Designing an antibody against the CGNR zinc finger domain protein

The residue to notice first is a tryptophan, the only one in this site, lying on a target helix between a nonpolar patch and an arginine. It belongs to a zinc finger CGNR domain-containing protein from Actinomycetes. The binder is an antibody Fv, a heavy-chain and a light-chain variable domain. Every structure and every binding outcome here was predicted by computer from models of the two partners together; none was measured.

Target sequence: MVTTPDEDVLLALLNTTPMVAGERTDVLADPARALAWLDRQSGAPGRDEDFEFLRATRDCLQQLISEGTGLAALAPALVGVSYRAAVGDNGITWELTLPTTRGVAARAVVAWDALERRSPGRIRPCENTAECSLFLIDHSKGNSARWCSMAGCGNRMKVRRHYERQRAAKCAD

Starting design, heavy-chain then light-chain: VH: EVQLQESGPSLVKPSQTLSLTCSVTGVSIKFGMWNWIRKFPGNKFEYMGYILLEYLEYYNPSLKSRISFTRDTSKNQFYLKLNSVTTEDTATYYCAIMDGEIWGAGTTVTVSS VL: DVVMTQSPVSLPVSLGDQASISCRSSQSLLRKNGDNYLHWFLQKPGQSPKLLIYKASNRASGVPDRFSGSGSGTDFTFKISRVEAEDLGVYFCFQAFKEPFTFGGGTKLEIK

Here is the predicted structure of the unmutated complex.
């Protein structure tokens, strides 16, 4: 399964609130962890990324994807976002211009919109809602993925077999 | 089928750095929680720490100044380094997925002169 | 750290007996959602640990119904209704409630 770089950023952002020991955590609330997270993202994110704003944008995206509500709350992430025409090797290209302190937030919002337009319903929360707060992008042909990953809740549900086997059989039809 | 396998030296001298590898097949280490656990002589287990989602690390505070984790997603391996070992670090070392749904076979490391 | 006190240390049994193992934590392992973050593992000789019971009372896939777990909060019990030869080994409770996660001291189930 292949994602675009900005889809990877979107997914990574959505997954900054993992459940650990039964408690929801927030990677972006700890300054050292937030910087380490930022350093792993593709592209050259600005040194001055506004993590409080990024957390708010993430929360809005999580709500929108999980509940279908709050689209209008994404608007602040788009302030200063534009496309600029440039001459490329093979014609005119459109380059995304991003604000310096909110570039990652803007990339995530734009990536979410592009993904939903291209492939509606492919981004979803993990179905193990009692224990997991992670999201997935489904690249399967049947749009059949239920779990954040096989390494995560997929394998967890396999050890608990009854539930996972029933769901996998449904998807394989 | 998911499998985990530990590898590394069976003998390490005091004050050296212990380096272990967990090789994973059947799933990507890019996702999930990946744990290191050790068992001392006498059947006492110690939880050493985890890597979550390839970049979130937790270390048991008892080991924090000596322990570090790294990973290589292209080889589907994650690694343990434990600095400045003593004979008290003699143990069988395991890697495990998530809440211990699957464990590796374990590798026994003896620290002695 | 959450201290896990497991008893007995050794449990000699005859085949067909009931076995009971106690695990007590120094603080509650119960989350608001009603789940207890306490797991039970078995390590047979020469093998790696196997998950038997997760979240205090739920059997893992393939675990026979003669194995059961109960308890809540700080006091937990693991039972085998009729011990078979394949059940021999060392049993551990493990709390996944608060970092660092911790294990009980183990109970060796052995034939008299």
């Amino acid at each position: 399964m292949v994602t675009t770089p900005d889809e990877d950023v979107l997914l990574a952002l959505l997954n900054t609130t993992p459940m650990v020991a039964g408690e929801r955590t927030d990677v972006l609330a700890d300054p050292a962890r937030a910087l380490a997270w930022l350093d792993r993202q593709s592209g050259a994110p600005g040194r001055d990324e506004d993590f409080e704003f990024l957390r708010a944008t993430r929360d809005c995206l999580q709500q929108l994807i999980s509940e279908g509500t709050g689209l209008a709350a994404l608007a602040p992430a788009l302030v200063g976002v534009s496309y600029r025409a440039a001459v490329g090797d093979n014609g005119i290209t459109w380059e995304l211009t991003l604000p310096t302190t909110r570039g990652v937030a803007a990339r995530a919002v734009v990536a979410w919109d592009a993904l939903e337009r291209r492939s509606p319903g492919r981004i979803r929360p993990c179905e193990n809602t009692a224990e997991c707060s992670l999201f997935l992008i489904d690249h399967s042909k049947g749009n059949s993925a239920r779990w954040c990953s096989m390494a995560g809740c997929g394998n967890r549900m396999k050890v608990r077999r009854h539930y996972e086997r029933q769901r996998a059989a449904k998807c394989a039809d | 089928e998911v499998q985990l396998q530990e590898s590394g030296p069976s003998l390490v001298k005091p004050s050296q750095t212990l380096s272990l590898t967990c090789s994973v097949t059947g799933v990507s280490i890019k996702f999930g929680m990946w744990n290191w656990i050790r068992k001392f002589p006498g059947n006492k287990f110690e939880y050493m720490g985890y890597i979550l989602l390839e970049y979130l690390e937790y270390y048991n505070p008892s080991l924090k100044s000596r322990i570090s984790f790294t990973r290589d997603t292209s080889k589907n391996q994650f690694y343990l380094k434990l600095n400045s070992v003593t004979t008290e670090d003699t143990a069988t070392y395991y890697c495990a997925i998530m809440d211990g749904e699957i464990w590796g076979a374990g590798t026994t490391v003896t620290v002695s002169s | 750290d959450v201290v896990m006190t497991q008893s007995p240390v050794s449990l000699p049994v005859s085949l067909g007996d009931q076995a009971s193992i106690s695990c007590r934590s120094s603080q509650s392992l119960l989350r608001k959602n009603g789940d207890n973050y306490l797991h039970w593992f078995l390590q047979k000789p020469g093998q790696s640990p196997k998950l038997l019971i997760y979240k205090a009372s739920n059997r893992a896939s393939g675990v026979p119904d003669r194995f059961s777990g109960s308890g809540s909060g700080t006091d937990f019990t693991f039972k085998i209704s009729r011990v078979e030869a394949e059940d021999l080994g060392v049993y551990f409770c493990f709390q996944a409630f608060k970092e660092p996660f911790t294990f009980g001291g183990g109970t060796k189930l052995e034939i008299k």

Residues are numbered straight along each chain as shown. The tryptophan is target W37, with V27 and A36 as nonpolar neighbors and R33 and R40 as charged ones. In the starting model, heavy-chain Y55 lay against W37 and R40, while heavy-chain E54 formed a salt bridge with R40. Elsewhere, the CDR-H3 loop faced target R156, and the light-chain reached target A21, G22, E23, E131, V159 and R160. Each step below was tried on the working design of that moment.

1. The first step changed heavy-chain I97V, in CDR-H3. It was predicted to be strongly deleterious, and the working design stayed as it was. Heavy-chain I97 had rested against target A151, a small nonpolar residue. With valine, the model no longer placed the antibody reliably on the target. Valine is also nonpolar but slightly smaller, so it may have filled the space less well, though so small a loss hardly accounts for so large a drop.

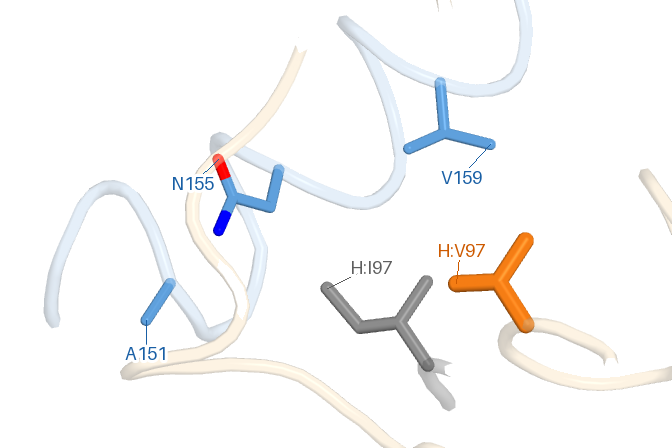
Close-up of heavy-chain I97V with target A151, N155 and V159; the old side chain is gray, the new one orange and the target's residues blue. Each close-up shows one of several predicted models, with close polar atoms joined by dashes; the discussion ignores those that don't recur across predictions.

2. Next came two changes together, heavy-chain I102A in CDR-H3 and light-chain Y37T in CDR-L1. The pair came out far behind in the prediction and was dropped. Light-chain Y37 had laid its ring against target G22, whereas heavy-chain I102 had no steady contact with the target. No dependable placement remained afterward. Threonine offers much less surface than tyrosine, which may have mattered, but the two changes were never separated, so neither can be blamed alone.

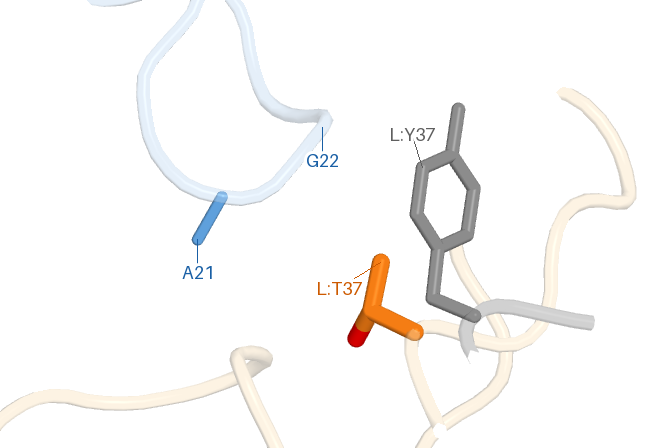
Close-up of light-chain Y37T with target A21 and G22.

3. Heavy-chain D99T, again in CDR-H3, was the third step. This one was predicted to be strongly deleterious, so D99 stayed. The aspartate had a mixed position: it formed a salt bridge with target R156 but also sat near target E131, which carries the same negative charge. The variant had no reliable placement. Threonine, small and uncharged, probably offered too little in exchange for the lost salt bridge.

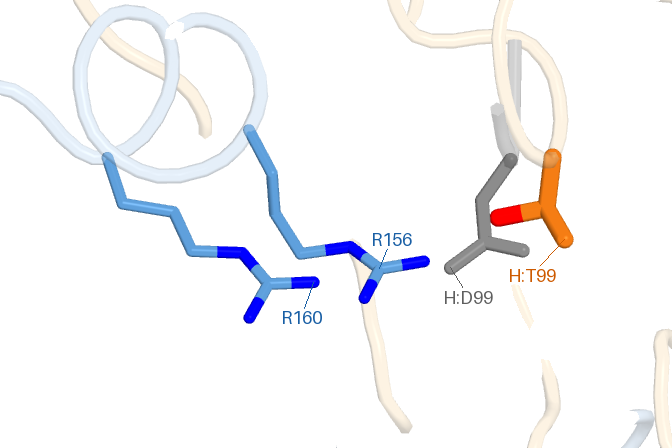
Close-up of heavy-chain D99T with target R156 and R160, the variant laid onto the earlier design's pose.

4. The same position was changed again, this time as heavy-chain D99Y. It came out ahead in the prediction and was carried forward. The salt bridge to target R156 was gone, and so was the unfavorable closeness to target E131. In their place, the tyrosine side chain hydrogen-bonded to the backbone of target A21 and lay against R156. A likely reason is that tyrosine brings both a broad aromatic surface and a polar hydroxyl, where threonine has only the hydroxyl.

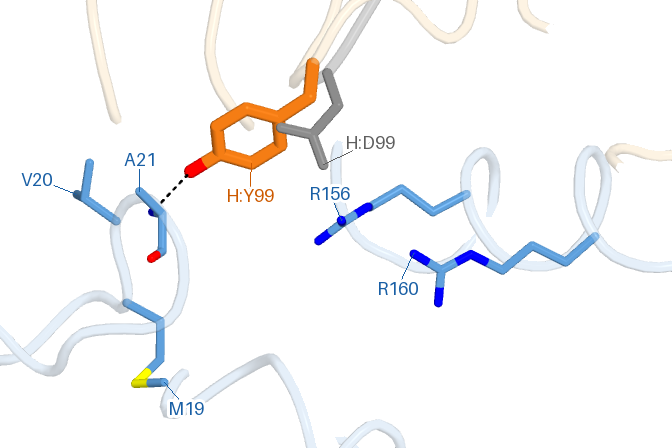
Close-up of heavy-chain D99Y with target M19, V20, A21, R156 and R160.

5. On that new working design, the step was heavy-chain F31G, in CDR-H1. The change was predicted to be beneficial, and it too was kept. Heavy-chain F31 had rested against target S149; the glycine made only faint contact with S149 and A151. Nearby, heavy-chain Y55 gained contact with target V27, while heavy-chain E54 lost some of its contact with R40. Perhaps a large nonpolar ring gained little beside a small polar serine, so giving it up cost little. The contacts do not fully explain the gain.

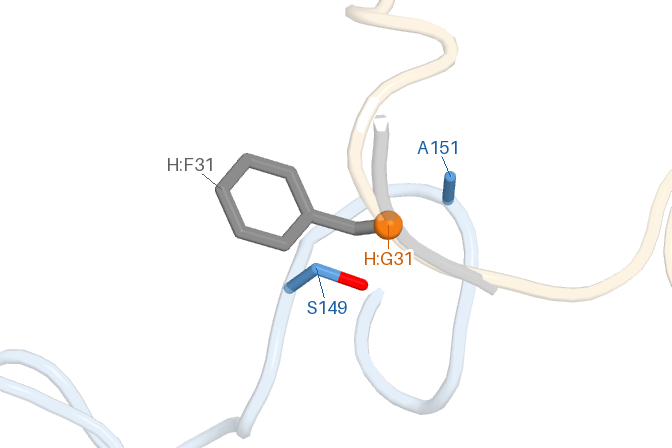
Close-up of heavy-chain F31G with target S149 and A151.

6. Two changes followed, heavy-chain L56Y in CDR-H2 and light-chain F101I in CDR-L3. Together they fell far behind in the prediction, and both were set aside. Heavy-chain L56 had touched target V27, and light-chain F101 had touched target A21. The model lost its dependable placement. Tyrosine is bulkier and more polar than leucine, which may suit V27 less well, and isoleucine gives up an aromatic ring. Which of the two did the harm cannot be told from this pair.

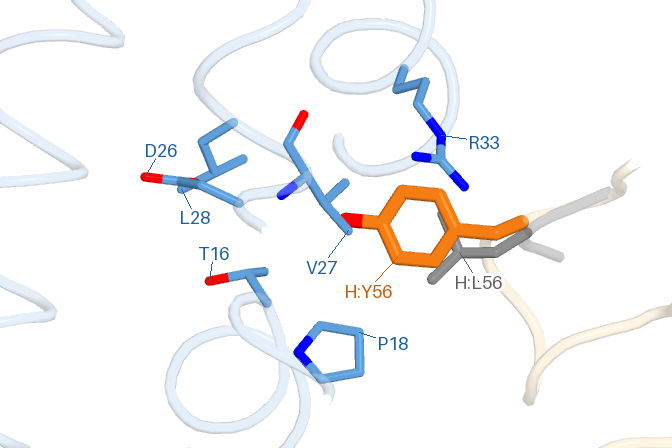
Close-up of heavy-chain L56Y with target T16, P18, D26, V27, L28 and R33, the variant laid onto the earlier design's pose.

7. Back in CDR-H1, the step was heavy-chain G32R. It was predicted to be strongly deleterious, and G32 was retained. The glycine had only grazed target S149, A151 and G152, all small residues. With arginine there, no trustworthy placement was found. The plainest inference is size: a long, charged side chain had to fit where the working design had none at all.

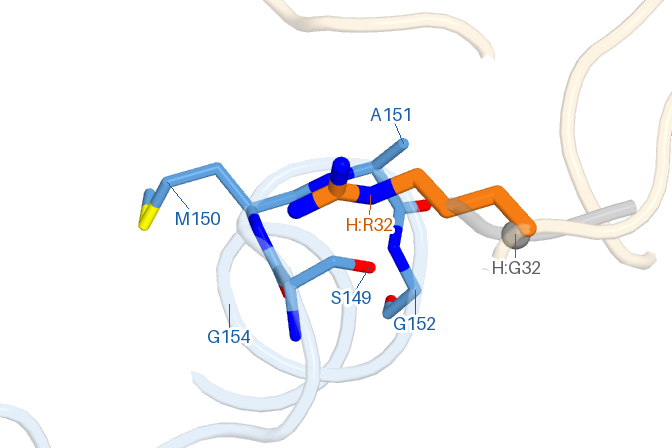
Close-up of heavy-chain G32R with target S149, M150, A151, G152 and G154, the variant laid onto the earlier design's pose.

8. The next pair was heavy-chain Y99K, in CDR-H3, with light-chain A60V, in CDR-L2. Prediction put the pair far behind, and the working design kept Y99 and A60. Heavy-chain Y99 had been hydrogen-bonded to the backbone of target A21 and in contact with R156; light-chain A60 had only skimmed target V159. Lysine would set a positive charge near the positive R156, a plausible cause of the lost placement. Still, the light-chain change was present too, and its share is unknown.

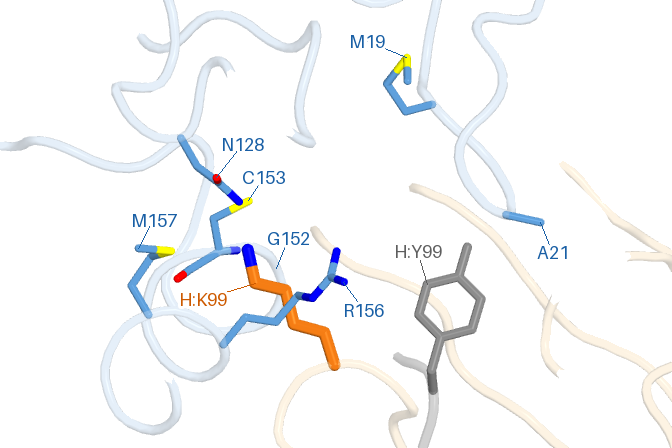
Close-up of heavy-chain Y99K with target M19, A21, N128, G152, C153, R156 and M157, the variant laid onto the earlier design's pose.

9. Attention returned to the tryptophan with two CDR-H2 changes, heavy-chain Y55T and L56I. The pair was predicted to be deleterious, though less severely than the previous one, and was not kept. Heavy-chain Y55 had touched target V27, W37 and R40; T55 kept only R40. I56 held V27 and added P18. Around them, heavy-chain L53 lost its contact with P18, and E54 lost its salt bridge with R40. Losing the aromatic ring beside W37 is a reasonable explanation, but the two changes were made together.

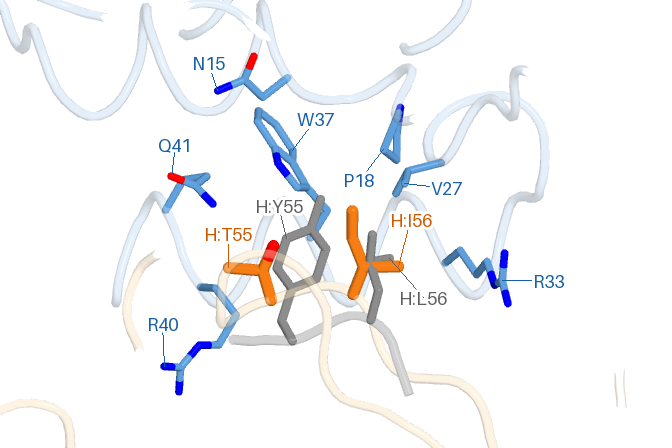
Close-up of heavy-chain Y55T and L56I with target N15, P18, V27, R33, W37, R40 and Q41.

10. This step combined heavy-chain Y55F, in CDR-H2, with light-chain E99L, in CDR-L3. It came out ahead in the prediction, and both changes entered the working design. Heavy-chain F55 kept target V27, W37 and R40 and added A36. Light-chain position 99 grazed target V20 before and after, while heavy-chain M33 gained contact with V20. Phenylalanine keeps the ring and loses the polar hydroxyl, which may suit this largely nonpolar patch. The gain belongs to the pair, since neither change was tried alone.

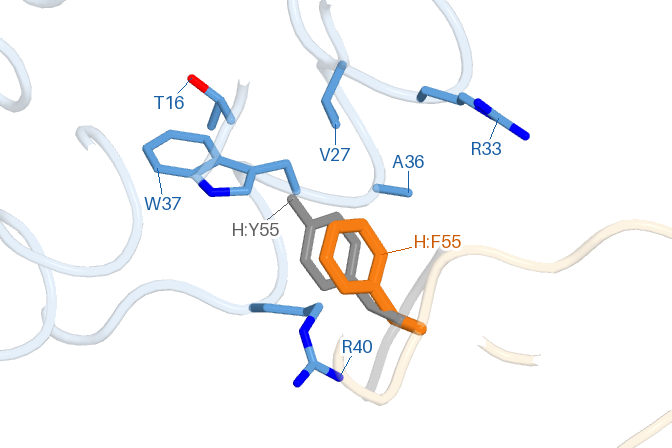
Close-up of heavy-chain Y55F with target T16, V27, R33, A36, W37 and R40.

11. The light-chain was next, with Y54F at a framework position beside CDR-L2. The change was predicted to be neutral, so the working design did not move. Light-chain Y54 had lain against target R160, and F54 did the same while also reaching Y163. The added contact brought no predicted gain. It seems that the ring does most of the work here and the hydroxyl matters little.

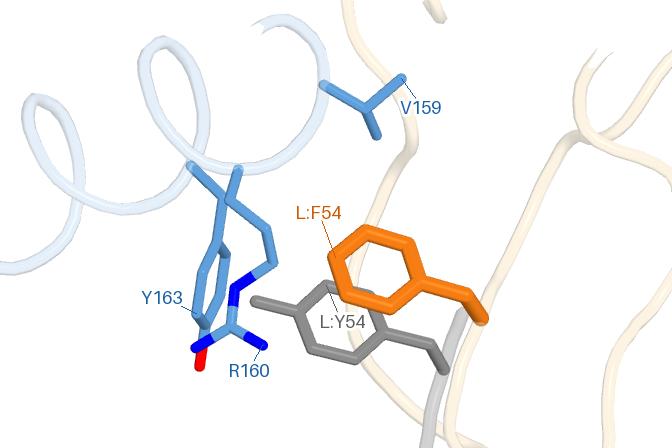
Close-up of light-chain Y54F with target V159, R160 and Y163.

12. Heavy-chain E57Y, near the end of CDR-H2, was also a single change. It made no real difference in the prediction, and E57 remained. The contact here is a hydrogen bond from the binder's own backbone to target R33, and it was present with either residue. That probably explains the result: the side chain was replaced, but the bonding group was not.

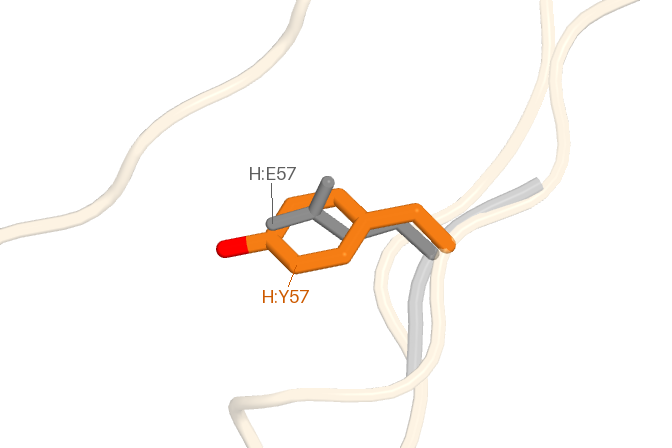
Close-up of heavy-chain E57Y; no target residue is close enough to be drawn.

13. Heavy-chain L56R then tested CDR-H2 position 56 by itself. It was predicted to be strongly deleterious, and L56 was kept. In the working design, this leucine touched target V27 and R33. The arginine variant had no dependable placement. A positive charge beside a nonpolar valine and a positive arginine is a poor match, which is the likely reason. Here, no second change clouds the reading.

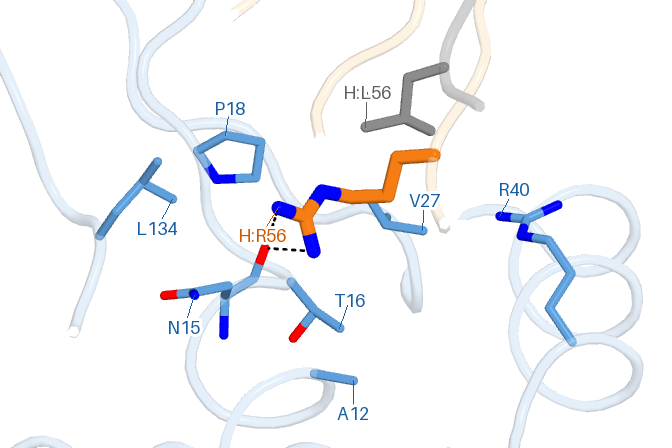
Close-up of heavy-chain L56R with target A12, N15, T16, P18, V27, R40 and L134.

14. Two earlier changes were now joined, heavy-chain E57Y and light-chain Y54F. Together they were predicted to be neutral, as each had been alone, and they were not carried forward. Light-chain F54 again touched target R160 and Y163. On the heavy-chain, Y57 now only brushed target R33, and M33 lost its contact with V20. The small gains and losses may simply have balanced.

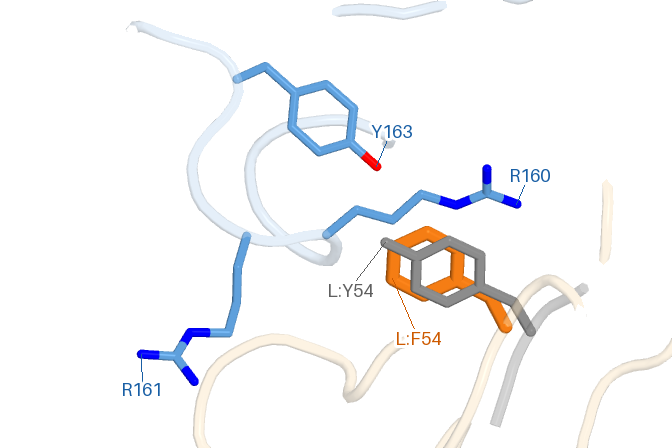
Close-up of light-chain Y54F with target R160, R161 and Y163.

15. In CDR-L2, the step was light-chain S61Q. Prediction showed no meaningful shift, and S61 stayed. The serine side chain had hydrogen-bonded to the backbone of target V159 and Y163. Glutamine lost those bonds, but the position still rested against V159 and held it through a bond between the two backbones. That remaining hold may be why a longer polar side chain was tolerated.

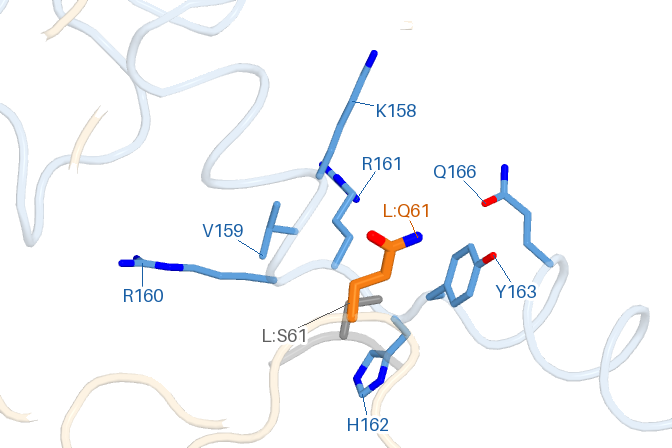
Close-up of light-chain S61Q with target K158, V159, R160, R161, H162, Y163 and Q166.

16. Two heavy-chain changes came together here, S28N in CDR-H1 and L56K in CDR-H2. The pair was predicted to be strongly deleterious, leaving the working design unchanged. Heavy-chain S28 had only a faint contact with target A151, while L56 touched V27 and R33. Once more, no reliable placement survived. Lysine would bring a positive charge to the same valine and arginine, a likely problem, although the part played by S28N was not isolated.

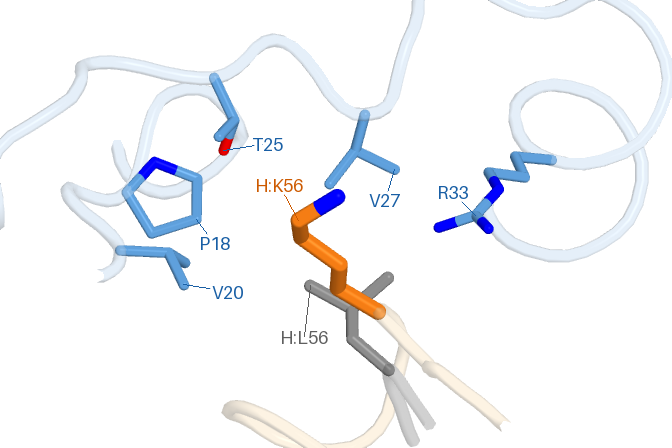
Close-up of heavy-chain L56K with target P18, V20, T25, V27 and R33.

The best design overall was therefore the one reached at step 10. It carries heavy-chain F31G, Y55F and D99Y with light-chain E99L, and it is predicted to be far better than the start.

Final design, heavy-chain then light-chain: VH: EVQLQESGPSLVKPSQTLSLTCSVTGVSIKGGMWNWIRKFPGNKFEYMGYILLEFLEYYNPSLKSRISFTRDTSKNQFYLKLNSVTTEDTATYYCAIMYGEIWGAGTTVTVSS VL: DVVMTQSPVSLPVSLGDQASISCRSSQSLLRKNGDNYLHWFLQKPGQSPKLLIYKASNRASGVPDRFSGSGSGTDFTFKISRVEAEDLGVYFCFQAFKLPFTFGGGTKLEIK

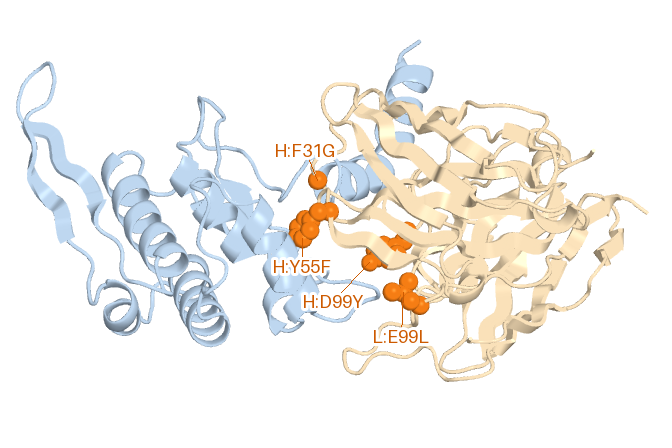
The whole final complex, with the target pale blue, the binder pale orange, and the side chains that differ from the start as orange spheres.

What does this target want from a binder? Around W37, the predictions favor an aromatic residue at heavy-chain 55, with phenylalanine in the best design, though every change there came with a partner. At heavy-chain 56, they favor a nonpolar side chain against V27 and R33. Arginine failed there alone; lysine and tyrosine failed only in pairs. Heavy-chain E54 suits R40 as an acidic partner, though it was never changed itself.

In CDR-H3, the predictions favor tyrosine at position 99, where it can bond to the backbone of A21. Threonine did poorly there, and lysine did so in a pair. Isoleucine at 97 is worth keeping against A151, and heavy-chain E101 supplies the negative charge that R156 can pair with. In CDR-H1, glycine is favored at both 31 and 32, and a large charged residue at 32 is best avoided.

On the light-chain, positively charged R31 and K55 match the acidic E23 and E131 in the model, though neither was tested. Aromatic Y37 and F101 are prudent to keep, since the changes that removed them failed, but only in pairs. Positions 54 and 61 look more forgiving, as does heavy-chain 57, where the backbone makes the contact. Overall, the predictions favor nonpolar and aromatic side chains on the V27 and W37 patch, acidic ones facing the target's arginines, and no added positive charge beside R33 or R156.